# Designing a nanobody against Q12XB4

Target, UniProt Q12XB4: MLDFVGLGLFDEKDISLKGLEKIHNADKVYVEFYTSILMGTDLEKMEMLYKKKITVLSREDVEQHAEDWLVDAKDSNVVFLTGGDTMVSTTHVDLRLRAADMGIKTTLIHGASIASAICGLSGLQNYRFGKSVTIPHPYVSNRGVRVVSQTPYDTIKNNIEAGLHTAVFLDIDKDKGYMTVNQAMEILLEVEGKLGEGVMVDRLAVGIARAGSPSPVVKADYIEALRDYYLGGPLHIVVIPAELHFVEAEALVKLAGAPEGILENID

Starting nanobody, numbered sequentially: EVQLVESGGGVVQPGGSLRLSCAASGFTFSDYYLYWYRQAAGIERELIAYIYSYGSTYYVDSVKGRFTISRDNSENTMYLQMNSLRAEDTGLYYCARVKYTYDSSGYRRYYFDHWGQGTLVTVSS

Modelled complex:
Amino acid sequence: MLDFVGLGLFDEKDISLKGLEKIHNADKVYVEFYTSILMGTDLEKMEMLYKKKITVLSREDVEQHAEDWLVDAKDSNVVFLTGGDTMVSTTHVDLRLRAADMGIKTTLIHGASIASAICGLSGLQNYRFGKSVTIPHPYVSNRGVRVVSQTPYDTIKNNIEAGLHTAVFLDIDKDKGYMTVNQAMEILLEVEGKLGEGVMVDRLAVGIARAGSPSPVVKADYIEALRDYYLGGPLHIVVIPAELHFVEAEALVKLAGAPEGILENID
Amino acid sequence: EVQLVESGGGVVQPGGSLRLSCAASGFTFSDYYLYWYRQAAGIERELIAYIYSYGSTYYVDSVKGRFTISRDNSENTMYLQMNSLRAEDTGLYYCARVKYTYDSSGYRRYYFDHWGQGTLVTVSS
């Protein structure tokens, strides 16, 4: 039997009681850290709290060599741990399909997802979100040319035109580190300077840091001002609102410190 | 001692090109935002372009598409490539270092704490 267990947002305490029960009853426990990062914990803290040895699987182990460890679930209880909620923003549905082909029963034990947490933290309605996007770190090509992706700008533009909010994930790189909201605002303004289409002019943004921690930060302001706001340590995410309903605008003002003037332009 | 030294100015015909340099010393260059300003005779200094420490750039409308700002952190030097020069571009060109602190509300406040002496650009037919 194979149980997929979500670890939630931040640390080892975010696991559900149902998830912890599955771990305690498991013969084998696996985790992957390549789809998400739990900033408030590490493998040692997880093993200490869960009182179980946990084997870390690489992307290759999961995506190319899954049968090597899935076979254990034919005759024993296997748990597969993923940050956030299982199956959300991952390709792990493929593991469920492979397990089904092998005659292995699977279950899902849900955890809190960043996709839902941004809605609660900001007060923005979940059904009003469009396609999400990641801002990649700019890089220098083999020809020595600085490359800044235009895709985040275009995605935000298309969502705004459709009346949809954009969840904007920020790149993680071993050499360049965790992208901050400040850097994301700088990149969006740089692309605006090149295109001149006005998408980022007088545009509200929401910066969120350390969702799920004891001390998350949620700050809404216009992009130029948010570029200069201190959000503290990682991980950061951005939300770009489109047209706001009154309750959404009120939530941004009261909960995220948005300029009160945004209330004057709401139906 | 913090120093910013501009170079590369000169006399050029309309439509010509110049490349200005700002050589920096006495501080950790990669930690600072850097700006180009210009000053025509009898006029206050005006912003031209700036570059963040992360490499993002900004240009005023009058120079977009004609000027390119860059930095080389290994040589502690900022550059301004000026193409398609016009008579209106004539003036003293200054580089400046910007520092910031956080105010009580959590926002950056920017201070220009050092300026170069300027390099003269003359665009004349």

Every structure and binding outcome here is computed rather than measured.

## The CDR2 and CDR3 patches

Q: Would Y50S + Y111H improve on the starting design? Binder Tyr50 grazes target Arg227, while binder Tyr111 makes no lasting contact.

A: No, it is a lateral change in predicted binding, so the start remains the current lead. Neither new residue engages the target, and contacts gained elsewhere bring no net benefit.

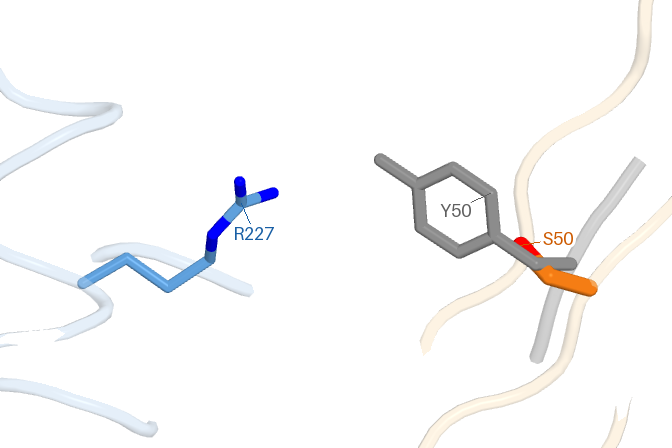
Y50S with target Arg227, showing the old side chain in gray, the new in orange and the target in blue. Here and below, any dashes link polar atoms that lie close in one sampled model; a bond that most other predictions lack is treated as absent in the text.

Q: True or false: G55W + S56Q + G106M + Y107K weakens binding. Binder Gly55 brushes target Arg146, and Ser56 contacts target Glu186 and Glu190. Binder Gly106 pairs backbones with target Tyr230, while Tyr107 hydrogen-bonds to target Lys219 and Asp221.

A: True, predicted binding is far worse, with no reliable placement. Added bulk at the glycines, or a positive charge facing target Lys219, could be responsible.

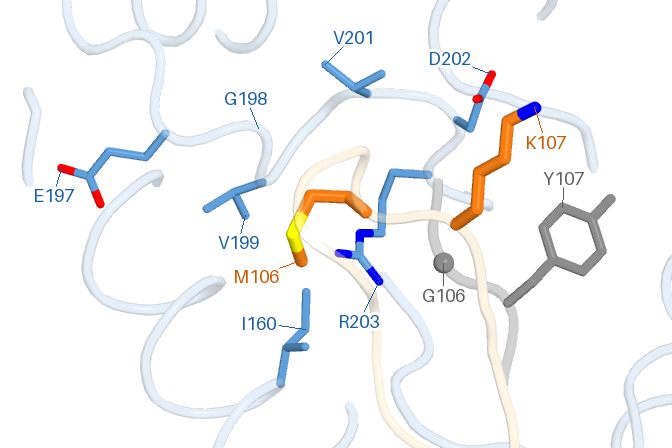
G106M + Y107K, with target residues including Glu197, Asp202 and Arg203.

Q: If we make Y33K + G55Y + Y102W, do we lose affinity? Binder Tyr33 and Gly55 skim target Glu186 and Arg146 respectively, and Tyr102 rests against target Tyr230.

A: Yes, predicted affinity falls steeply, and the docking becomes uncertain. Larger side chains may crowd the interface, though no mutation is isolated.

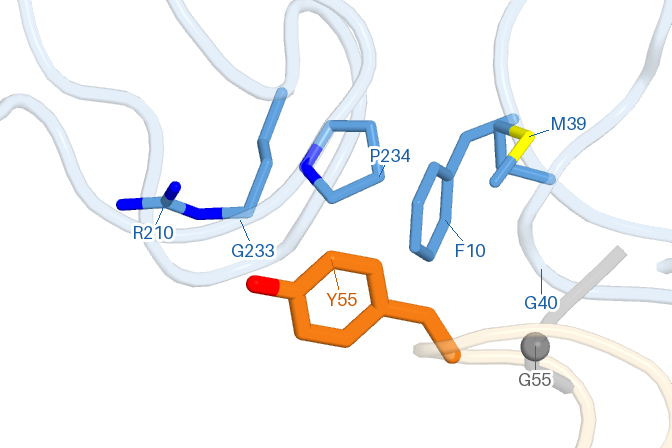
G55Y, with target residues including Phe10, Met39 and Arg210.

## Around target Glu186

Q: How is binding affected by F29V + S56T + T57I + Y111H? Binder Ser56 lies against target Glu186 and hydrogen-bonds to Glu190, which binder Thr57 grazes. The other two lack stable contacts.

A: Positively, in the prediction, and this design becomes the current lead. Binder Thr56 hydrogen-bonds to target Glu186 and packs against both glutamates, while the other mutations add no contacts. Threonine's extra methyl may improve the fit while preserving a hydroxyl.

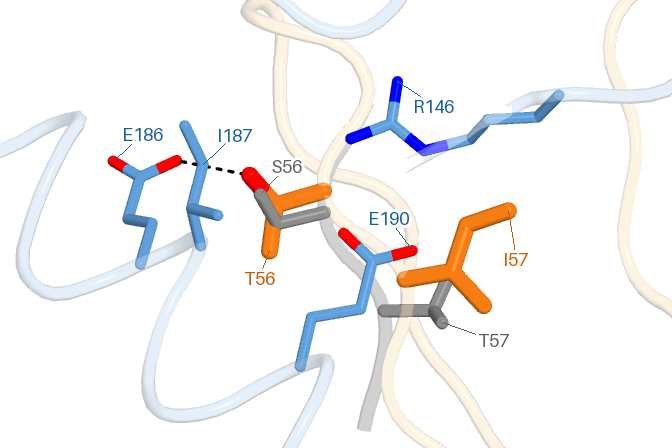
S56T + T57I, with target Arg146, Glu186, Ile187 and Glu190.

Q: Would swapping the current lead for its Y52D + T56N variant help? Binder Tyr52 and Thr56 both sit against target Glu186.

A: No, it is a large predicted setback, leaving no trustworthy pose. Replacing an aromatic ring with aspartate beside a glutamate plausibly trades packing for repulsion.

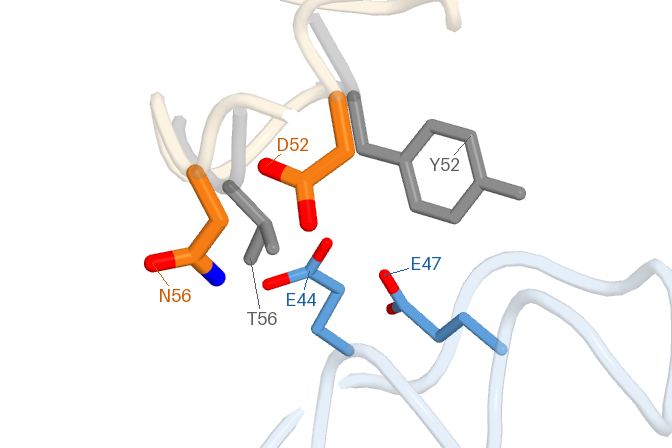
Y52D + T56N, with target Glu44 and Glu47.

Q: True or false: with D31E + I57T + R109T, the nanobody binds less well. Binder Ile57 brushes target Glu190, and the other two have no persistent partner.

A: False, it is predicted to bind better and becomes the current lead. The mutated residues gain no contacts, but binder Tyr50 now hydrogen-bonds to target Arg227 and binder Thr56 reaches target Ile187, suggesting an indirect effect.

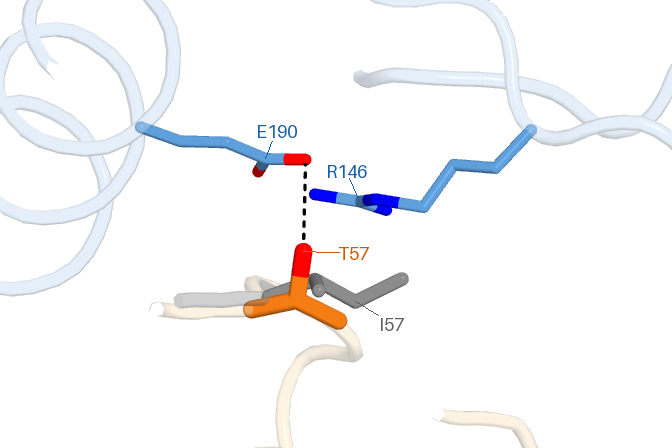
I57T, with target Arg146 and Glu190.

## The CDR2 turn and CDR3 tyrosines

Q: Does Y54D + T56Q + Y102M cost affinity? Binder Tyr54 hydrogen-bonds to target His137 and nestles against Pro138, Gln183 and Ile187. Binder Thr56 meets target Glu186 and Ile187, and binder Tyr102 meets target Tyr230.

A: Yes, computed affinity drops sharply, and no convincing complex forms. Losing the rings probably removes packing, while aspartate adds negative charge near an acidic helix.

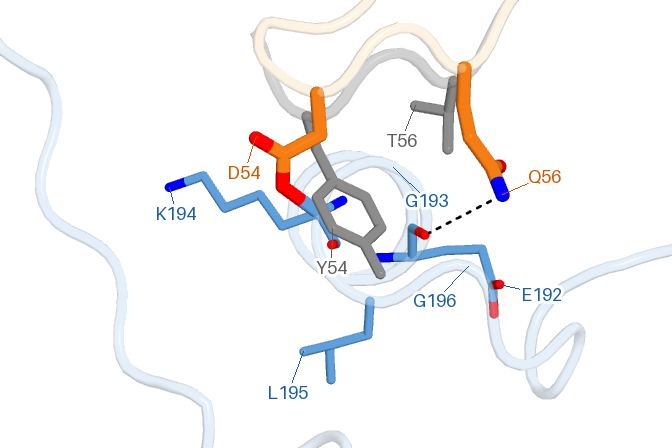
Y54D + T56Q, with target Glu192 through Gly196.

Q: How does G55E + Y102L + Y110H affect binding? Binder Gly55's backbone hydrogen-bonds to target Arg146, Tyr102 leans on target Tyr230, and Tyr110 hydrogen-bonds to target Asp228.

A: Very negatively, as modelled, with no dependable pose. The turn may need glycine's flexibility, and the shorter replacements may miss the tyrosines' partners.

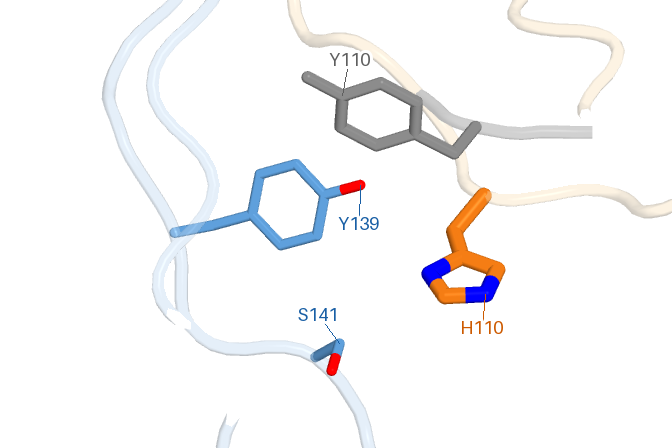
Y110H, with target Tyr139 and Ser141.

## The CDR2 flanks and target Glu190

Q: Would E31D + Y58F + T109R improve on the current lead? None of these binder positions holds a steady contact.

A: Yes, the predicted improvement is large, making this the current lead. Binder Phe58 packs against target Glu186, Leu189 and Glu190, and neighboring binder residues 54, 56 and 57 gain contacts along that helix. The restored Asp31 and Arg109 remain unengaged. Dropping the hydroxyl may let the ring settle onto leucine and the glutamates' nonpolar stems, although Y58F is not tested alone.

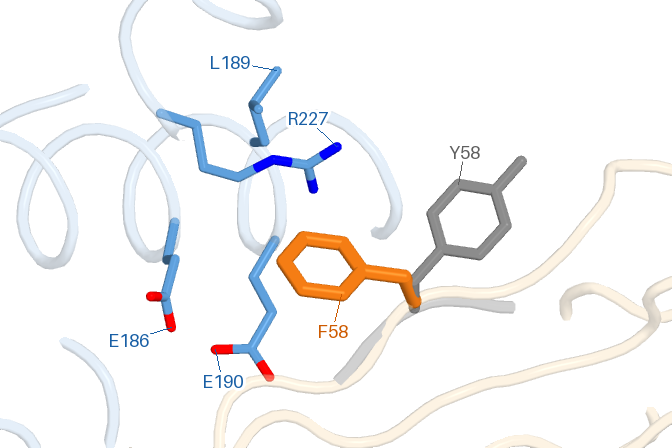
Y58F, with target Glu186, Leu189, Glu190 and Arg227.

Q: True or false: T57H + K99R + R109K weakens binding. Binder Thr57 hydrogen-bonds to target Glu190 through backbone and side chain, while the other two lack regular partners.

A: False, predicted binding is about equal, and the current lead stays. Binder His57 only skims target Arg146 and Glu190, suggesting those hydrogen bonds are dispensable. The charge-preserving swaps add no contacts.

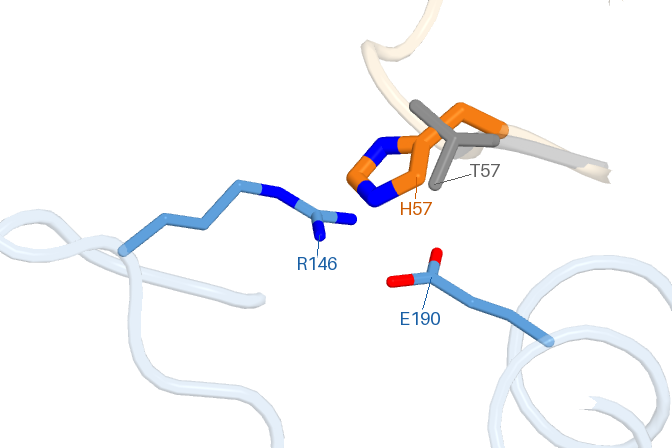
T57H, with target Arg146 and Glu190.

Q: If we make just T57H + K99R, again replacing the threonine bonded to target Glu190, do we lose affinity?

A: No, predicted affinity is kept, and the current lead is unchanged. Binder His57 lightly touches target Arg146, Glu190 and Lys194. Arginine and lysine appear interchangeable at binder position 109.

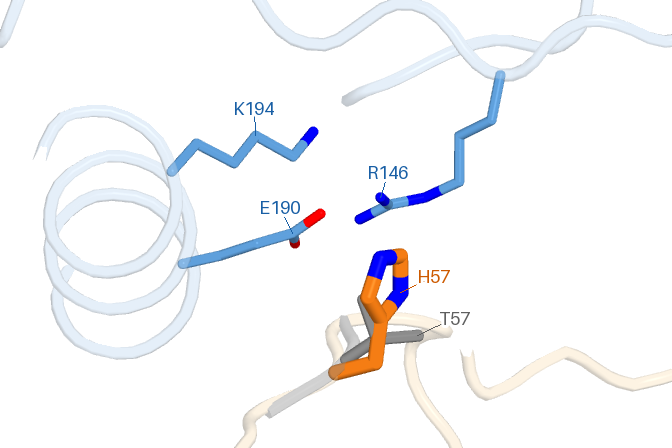
T57H, with target Arg146, Glu190 and Lys194.

Q: How is binding affected by Y50F + T57H? Binder Tyr50 grazes target Arg227, and Thr57 bonds to target Glu190.

A: Very negatively, in the prediction, with no reliable placement. The contacts do not explain this: both His57 and Ser50 are tolerated in other designs, so the trouble may be binder Phe50 specifically or the combination.

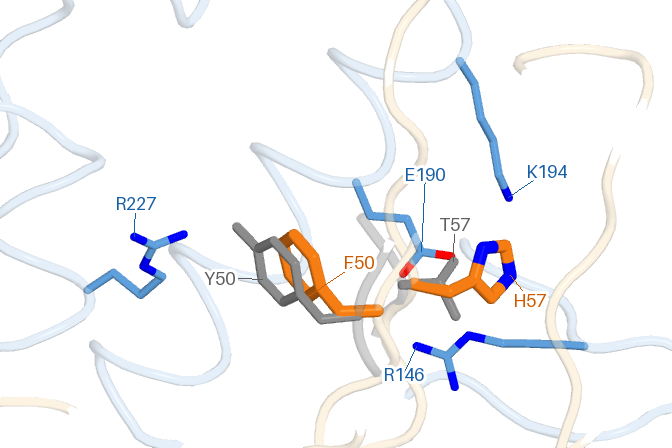
Y50F + T57H, with target Arg146, Glu190, Lys194 and Arg227.

Q: Would switching to T56S + T57H + R109K help? Binder Thr56 packs against target Glu186, Ile187 and Glu190. Binder Thr57 bonds to that last glutamate, and Arg109 is unengaged.

A: No, it is a predicted setback. Binder Ser56 keeps only its contacts with target Glu186, and His57 makes glancing contact. Binder Tyr52 leaves target Arg227, though Arg108 gains a salt bridge to target Asp228. Since the other two mutations are tolerated earlier, the missing methyl at 56 is the likeliest cause.

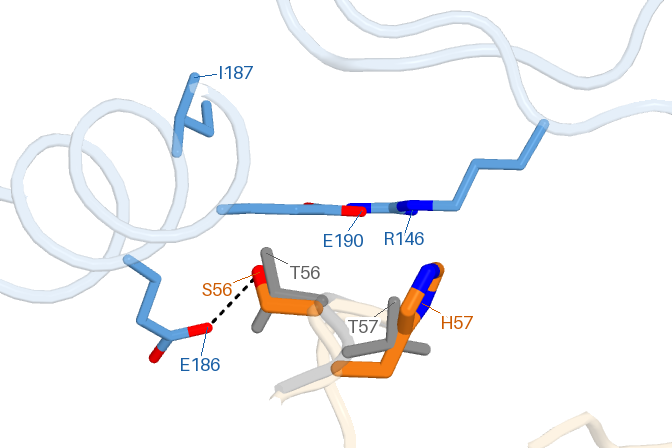
T56S + T57H, with target Arg146, Glu186, Ile187 and Glu190.

Q: True or false: F58W weakens binding. Binder Phe58 rests on target Glu186, Leu189 and Glu190.

A: True, predicted binding is far worse. Binder Trp58 holds no stable contact, and binder residues 52, 54 and 56 lose some packing, despite gains elsewhere. The larger indole probably does not fit against the helix.

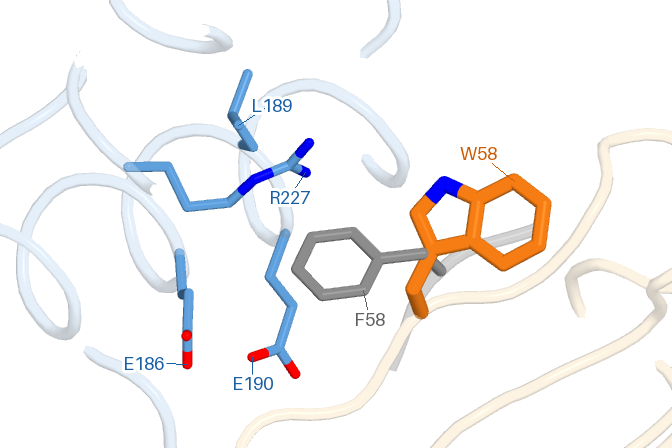
F58W, with target Glu186, Leu189, Glu190 and Arg227.

## The whole interface

The best design carries F29V + S56T + Y58F + Y111H and is predicted to bind far better than the start: EVQLVESGGGVVQPGGSLRLSCAASGFTVSDYYLYWYRQAAGIERELIAYIYSYGTTFYVDSVKGRFTISRDNSENTMYLQMNSLRAEDTGLYYCARVKYTYDSSGYRRYHFDHWGQGTLVTVSS

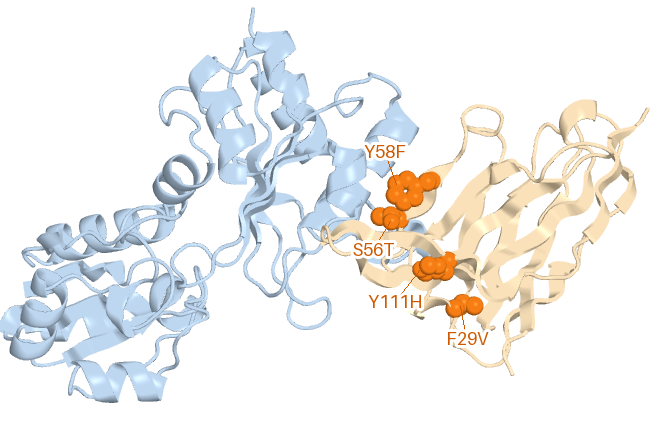
The final complex, with the target pale blue, the binder pale orange and side chains differing from the start as orange spheres.

Along the target helix bearing Glu186 and Glu190, the predictions favor uncharged, closely fitting binder residues: tyrosines at 52 and 54, threonine's hydroxyl and methyl at 56, and phenylalanine at 58. Position 57 is more forgiving.

They also favor preserving the binder's CDR3 contacts. Gly106 and Arg108 pair backbones with target Tyr230 and Asp228, while binder Tyr102, Tyr107 and Tyr110 supply aromatic packing.

The clearest thing to avoid is tryptophan at binder position 58. On evidence from combined mutations only, the predictions also disfavor replacing Gly55 or those CDR3 tyrosines, aspartate at 52 or 54, and phenylalanine at 50.